User: The target is Type II secretion system protein H from Sinobacterium.

Target sequence: MHTLIPPSKQFGTTLIEILTVLAIITTLSSQLGGFEHLLIRQRITADGLTLQQLLSLARYNAVRHNDNVVVCPYSNQRCSNNWNNAISVFSDHDGNKQINDNDQLLRVWQSEGRDSDISWNNRRYLSFKANGMNKNPGTFTLCPKHGEDKDKQAKMLTINMGGRSYFQKDHNQDGIVESYNAGPDCE

Starting binder sequence: SDDEYNNALIDQYMYIEDPEGVAEWLEEMENDPDYEADMSPEERKRYRRFMRMVRQRLRRMREALQ

Predicted complex (target, then binder):
């Protein structure tokens, strides 16, 4: 037995249901902008944590194997200055910043799937010594590749001469991380 | 200024309470002849000024401990 409901009463109920669904969709849609910013921030944070793990791996292997370990975007037999490319961790027994016969490629962090533009403010590489010390202290900046208000979603990761890293904080509480009173300058 | 930037880097990146660690780091950098080899003249000038400022900070730390 199919519907015997009068069209006018069903139209009135259907109209209210349509308006209710539209109101829900509109309310949910207005929240998506804020949720997208949170999602982007979480993706940039995930990239920052991966980078921190990569640096810890490099330091650990330098100490464990009593050897120099280099972290850099490696291509064409040398470290480049483009950290948006694949980032390599390799042993550098000779200290020449190249992967030679006695050197090992320990890890590659491919550029595919990263949500950040990465920059580094000191030389083209980091070098960890067998005592865990880092020759090239500095700060990484991780910027969103897309979106608005990129500075608010950015992360800054500092690594000191002792080879330990930490994320910079929002010291002036303006929603943007700072290093030496300077923001990430993603825009 | 370049000096303000360098002092901030020293404060953030060096173990300023560990003069022997700073001294060891300086020795490693000064005994690495290839570290400066690929620097531009401007990069080398900034690097050498930074290194002088680190040595000066090390001296002040050692004097304060005496």
């Amino acid at each position: 037995m199919h519907t015997l409901i009068p069209p006018s009463k069903q139209f009135g109920t259907t109209l209210i249901e349509i308006l209710t669904v539209l109101a829900i969709i509109t309310t949910l849609s207005s929240q998506l902008g804020g949720f997208e910013h949170l999602l982007i921030r979480q993706r940039i944070t995930a990239d920052g944590l991966t980078l921190q793990q990569l640096l810890s791996l490099a330091r650990y292997n330098a100490v464990r194997h009593n050897d120099n370990v280099v972290v850099c975007p490696y291509s064409n037999q040398r470290c480049s200055n483009n950290w948006n490319n694949a980032i390599s961790v390799f042993s550098d027994h000779d200290g020449n910043k190249q992967i030679n016969d006695n050197d090992q490629l320990l890890r590659v962090w491919q550029s595919e799937g990263r949500d950040s533009d990465i920059s580094w403010n000191n030389r083209r590489y980091l070098s960890f010594k067998a005592n865990g010390m880092n020759k090239n202290p500095g700060t990484f900046t991780l910027c969103p590749k897309h979106g608005e208000d990129k500075d608010k979603q950015a992360k800054m990761l500092t690594i000191n001469m002792g080879g330990r890293s930490y994320f910079q904080k929002d010291h002036n509480q303006d929603g943007i991380v700072e290093s030496y009173n300077a923001g990430p300058d993603c825009e | 200024s370049d000096d303000e930037y360098n002092n901030a880097l020293i404060d953030q990146y060096m173990y300023i309470e560990d003069p022997e660690g700073v001294a060891e780091w300086l020795e490693e950098m000064e005994n690495d002849p290839d570290y400066e080899a690929d620097m531009s003249p401007e990069e080398r000038k900034r690097y050498r000024r930074f290194m002088r400022m680190v040595r000066q900070r090390l001296r002040r730390m050692r004097e304060a401990l005496q």

All structures and binding outcomes here are computed predictions, with no experimental measurement behind them.

What does the first candidate, A8P/Y13M, do?

Expert: It is predicted to be neutral, so the starting design remains the running best. In the binder's first helix, A8 rests against target Y180, while Y13 lies on target P137, G138 and T158, hydrogen-bonds to T139 and pairs backbones with M161. After substitution, P8 has no lasting contact and M13 only grazes M161. The binder repositions, losing its Q12 bond to target S179, but its Y35 bonds to the target K135 backbone and its F50 reaches target P137, which may compensate.

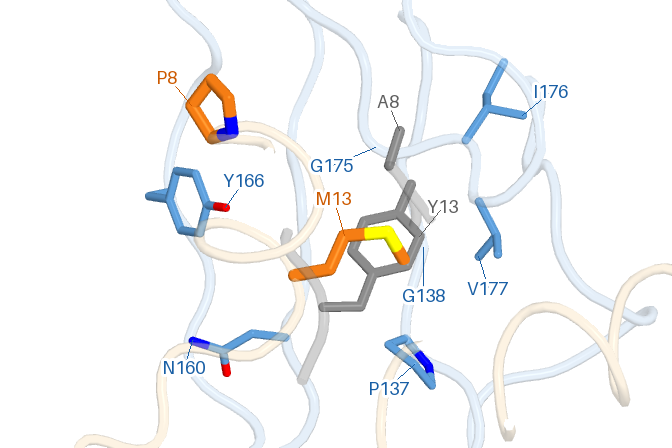
Close-up of A8P/Y13M near target P137, G138, N160 and Y166, with old side chains gray, new ones orange and target residues blue. Dashes in these pictures mark polar contacts in a single prediction; the discussion ignores those that don't recur across predictions.

User: And Y13M alone?

Expert: Predicted binding is stronger, and this becomes the running best. M13 gives up tyrosine's hydrogen bond to target T139 but keeps the P137 contact and the backbone pairing with M161. As the binder resettles, its Y5 and Q12 bond to target N121, and Q12 also to T139, while its A8 and Y15 stop resting on target Y180 and N160. A nonpolar side chain seems to suit this patch. The proline evidently cancels the benefit in the previous candidate, perhaps by straining the helix.

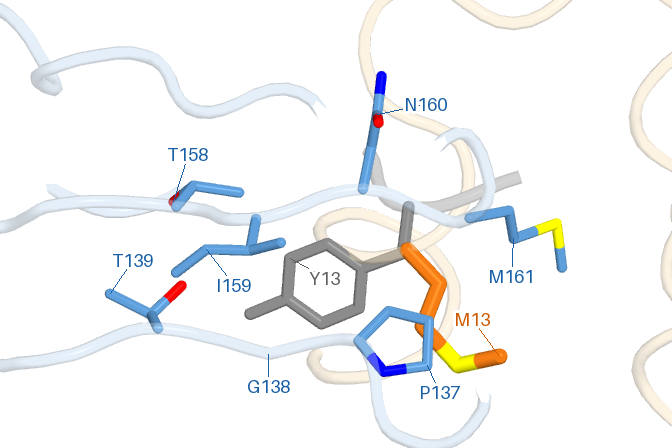
Close-up of Y13M with target P137, G138, T139, T158 and M161.

User: What happens with I16G/D34Q on top of that?

Expert: The pair outperforms the running best in silico and is carried forward. Binder loop residue I16 lies against target Y166, and D34, in the third helix, skims target D94, G95 and K97. Neither replacement holds a steady contact. Binder E28 gains contact with target K135 as Y35 loses it, and the bonds to target N121 disappear. The contacts do not explain the gain, and neither substitution can be credited alone.

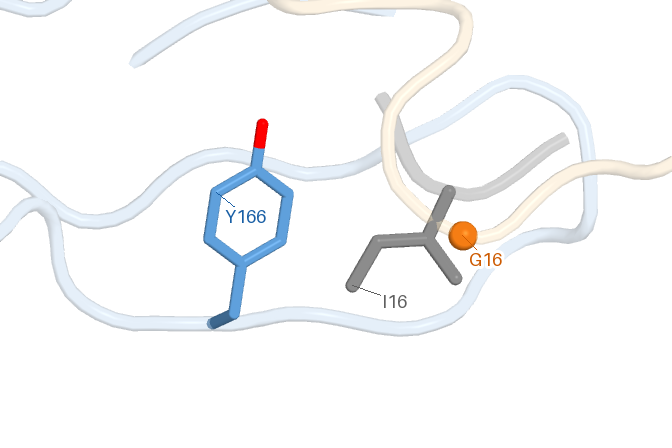
Close-up of I16G beside target Y166.

User: How does A8Y fare?

Expert: Predicted binding is essentially unchanged, and the running best stays. Binder A8 has no stable contact at this stage, whereas tyrosine reaches target S179 and Y180. Binder E28 meanwhile stops leaning on target K135. Extra surface here apparently brings no net benefit.

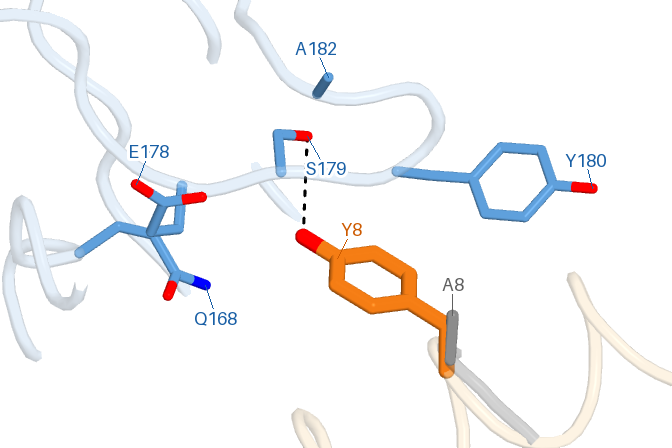
Close-up of A8Y with target Q168, S179 and Y180.

User: What about Q12H?

Expert: This is a large predicted loss, so it is dropped. In the first helix, binder Q12 hydrogen-bonds to target T139 and, through its backbone, to Y166. Histidine loses those bonds and only brushes target T158, N160, Q168, S179 and Y180. Binder E28 also loses its close fit against target K135. The rigid ring may be unable to settle where the flexible glutamine does.

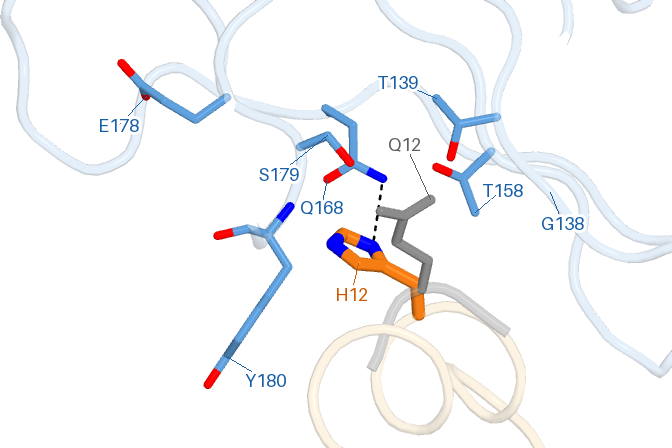
Close-up of Q12H among target T139, T158, Q168, S179 and Y180.

User: What is the effect of M13Q/D38Q?

Expert: It is expected to hurt substantially and is not kept. Binder Q13 retains methionine's contacts with target P137 and M161, backbone pairing included, but puts a polar amide on a nonpolar patch. In a binder loop, D38's salt bridge to target R123 gives way to an uncharged hydrogen bond and side-chain contact. Binder E17 and V22 also leave target M161 as V54 arrives. Burying the amide or losing the charge pair could each be costly.

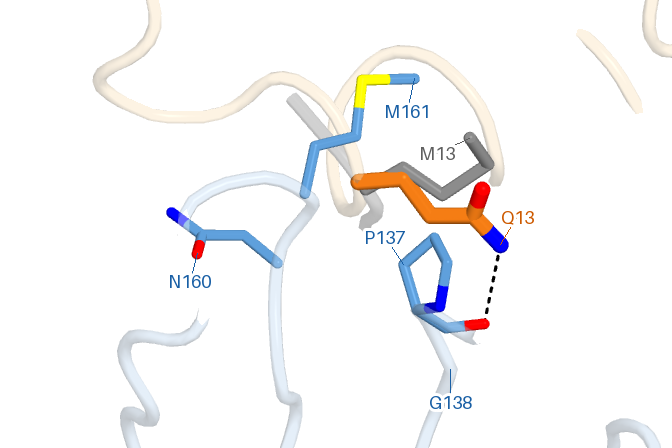
Close-up of M13Q with target P137, G138, N160 and M161.

User: And Y35W/V54L?

Expert: The candidate underperforms badly in silico, and the running best stands. Binder Y35, in the third helix, lies against target R123, bonds to it through the backbone and hydrogen-bonds to N136. Binder V54, in the fourth helix, just reaches target M161. The variant has no reliable predicted placement, so its contacts cannot be read. Both replacements are bulkier and tryptophan lacks the hydroxyl, so crowding or a lost bond is plausible.

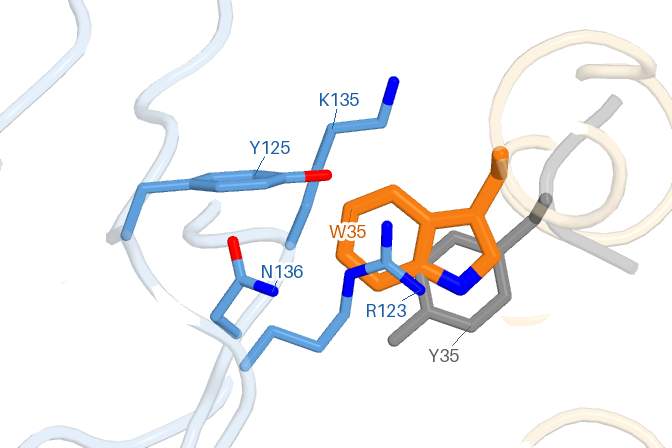
Close-up of Y35W with target R123, Y125, K135 and N136.

User: How does E24V/W25F do?

Expert: Predicted binding is far weaker, so the pair is discarded. In the binder's second helix, E24 only grazes target M133, but W25 sits against target M133, P137 and M161 and hydrogen-bonds to the N134 backbone. No trustworthy arrangement emerges for the variant. Phenylalanine is smaller and lacks the indole NH, making it the likelier cause, though E24V may contribute.

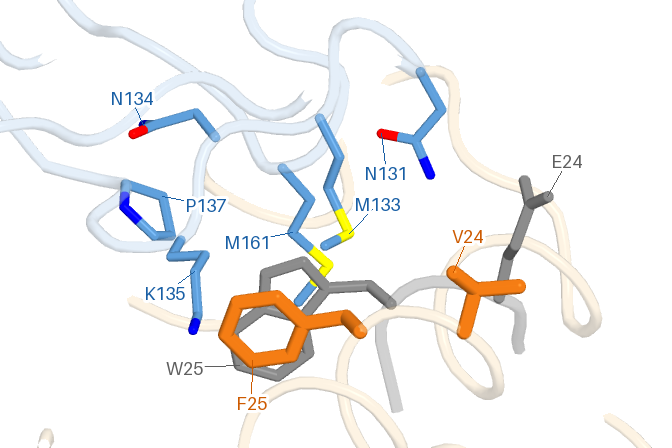
Close-up of E24V/W25F with target N131, M133, N134, P137 and M161.

User: What does M14L do?

Expert: It is predicted to be strongly deleterious and is set aside. Binder M14, at the end of the first helix, nestles against target M161, and with leucine the complex can no longer be modelled convincingly. Both residues are hydrophobic, which suggests that shape matters: branched leucine may not fit where slender methionine does.

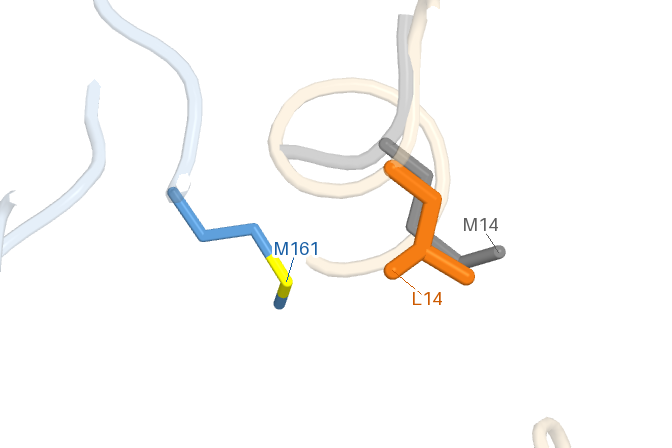
Close-up of M14L beside target M161.

User: What about A8K/L9I?

Expert: The predicted effect is neutral, leaving the running best in place. Binder K8 reaches target Y180, which alanine does not steadily touch here, and I9 skims target N121 just as L9 does. As with tyrosine, a longer side chain at position 8 adds contact without an evident payoff.

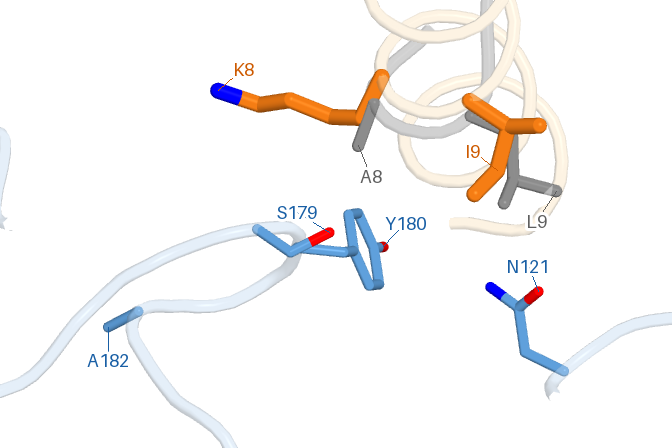
Close-up of A8K/L9I with target N121, S179 and Y180.

User: And D11S/E28R?

Expert: A steep predicted loss rules this pair out. Binder D11 has no regular target partner, but E28, in the second helix, lies against target M133 and K135 and forms a salt bridge with the latter. The variant's position on the target is too uncertain to describe. Arginine would bring positive charge near target K129 and K135, so repulsion is a reasonable guess, although D11S is not tested separately.

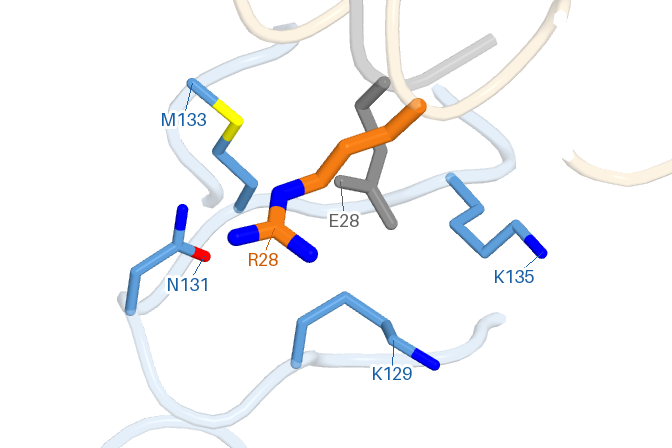
Close-up of E28R with target K129, N131, M133 and K135.

User: How does D32S/D38P come out?

Expert: It underperforms the running best by a wide margin in silico and is not retained. These binder loop aspartates form salt bridges, D32 with target K135 and D38 with target R123. Their replacements are uncharged, and no dependable bound structure is predicted. Losing the charge pairs could explain this, as could proline restricting the loop.

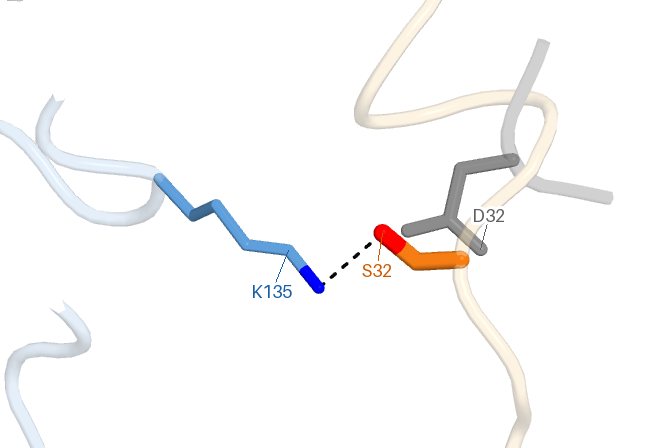
Close-up of D32S beside target K135.

User: What happens with M13F?

Expert: The substitution is predicted to be beneficial and joins the running best. Binder F13 keeps the contacts with target P137 and M161 and the backbone pairing, and also covers G138. Binder V54 now settles against target M161 as E17 withdraws. A flat nonpolar ring probably covers this patch better than methionine, without the hydroxyl that the original tyrosine must accommodate.

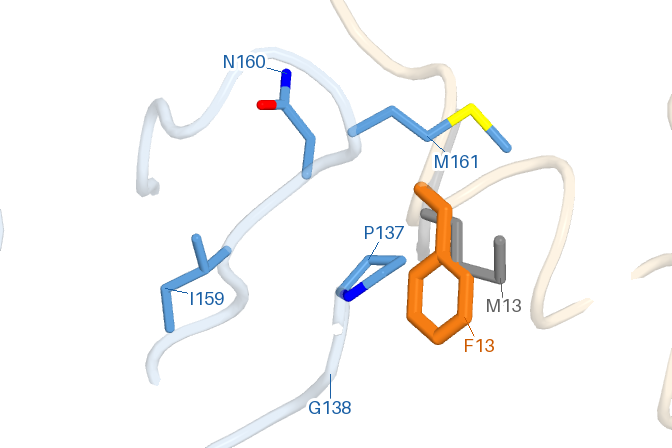
Close-up of M13F with target P137, G138, N160 and M161.

User: What about Y15H/G21M?

Expert: This is a predicted gain, and both substitutions are carried forward. In the binder loop, H15 preserves tyrosine's backbone bond to target N160 and its contact with Y166. In the second helix, G21 has no steady partner, whereas M21 reaches target M133 and G162. That added hydrophobic contact is an appealing explanation, but the pair is only assessed together.

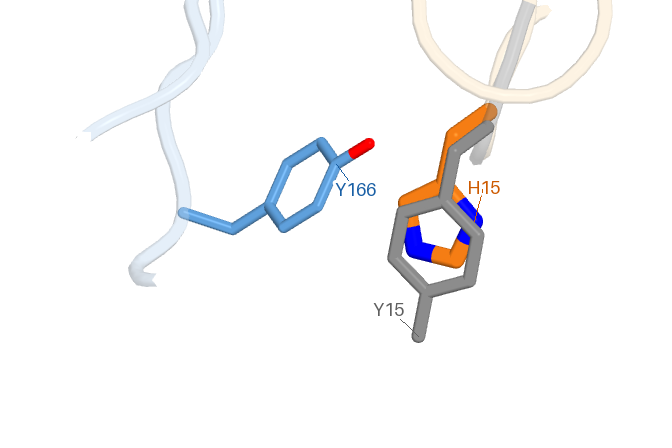
Close-up of Y15H beside target Y166.

User: And Q12H/F13M?

Expert: Predicted binding is much weaker, so the running best is unchanged. Binder Q12 here bonds to target S179 and, through its backbone, to Y166, while H12 bonds to target Y166 and Q168 and rests on Y180. Binder M13 keeps target P137 and M161 but uncovers G138, and binder V54 loses its M161 contact. Earlier candidates disfavor each change separately, so both may contribute despite histidine's new bonds.

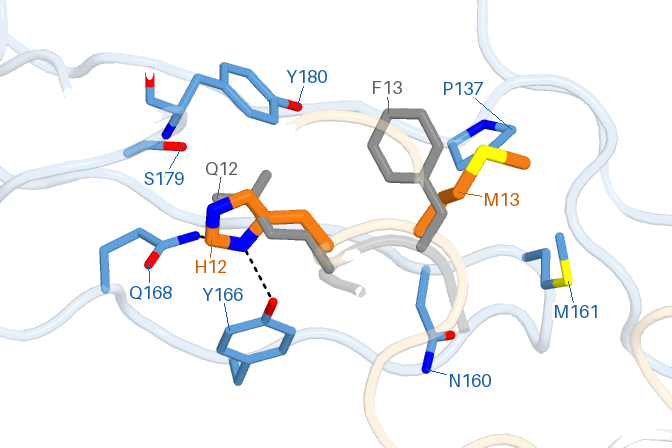
Close-up of Q12H/F13M with target P137, M161, Y166, Q168, S179 and Y180.

User: Which design is best overall?

Expert: The one carrying Y13F/Y15H/I16G/G21M/D34Q. It far outperforms the starting design in silico, and its interface is predicted with confidence.

Final binder sequence: SDDEYNNALIDQFMHGEDPEMVAEWLEEMENDPQYEADMSPEERKRYRRFMRMVRQRLRRMREALQ

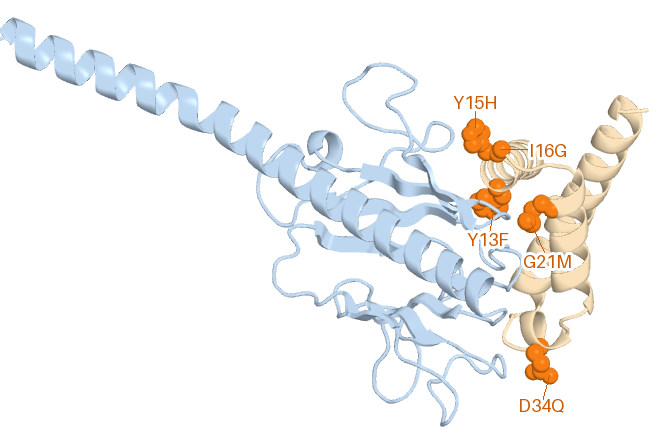
The whole final complex, with the target pale blue, the binder pale orange and side chains that differ from the start as orange spheres.

User: What does this target want from a binder?

Expert: The predictions favor nonpolar coverage of target M133, P137, G138 and M161. On the binder, phenylalanine does best among the residues tried at 13, where the backbone also pairs with target M161, and methionine is preferred to leucine at 14. Binder W25 adds a broad ring and a hydrogen bond to the target N134 backbone, with M21, V22 and V54 completing the patch.

Around this core, the modelled interface pairs acids with the target's basic residues: binder E28 with K129 and K135, D32 with K135, and E17 with R164. Binder Q12 bonds to target Y166 and S179, H15 to N160, and Y35 to R123 and N136. Extra bulk at binder position 8 brings no predicted gain.

The clearest things to avoid are Q12H and M14L, each a large predicted loss on its own. With less certainty, since the evidence comes from paired substitutions, the predictions also argue against proline at binder position 8, glutamine at 13, shrinking W25, enlarging Y35 or V54, and removing or reversing the negative charges at 28, 32 and 38.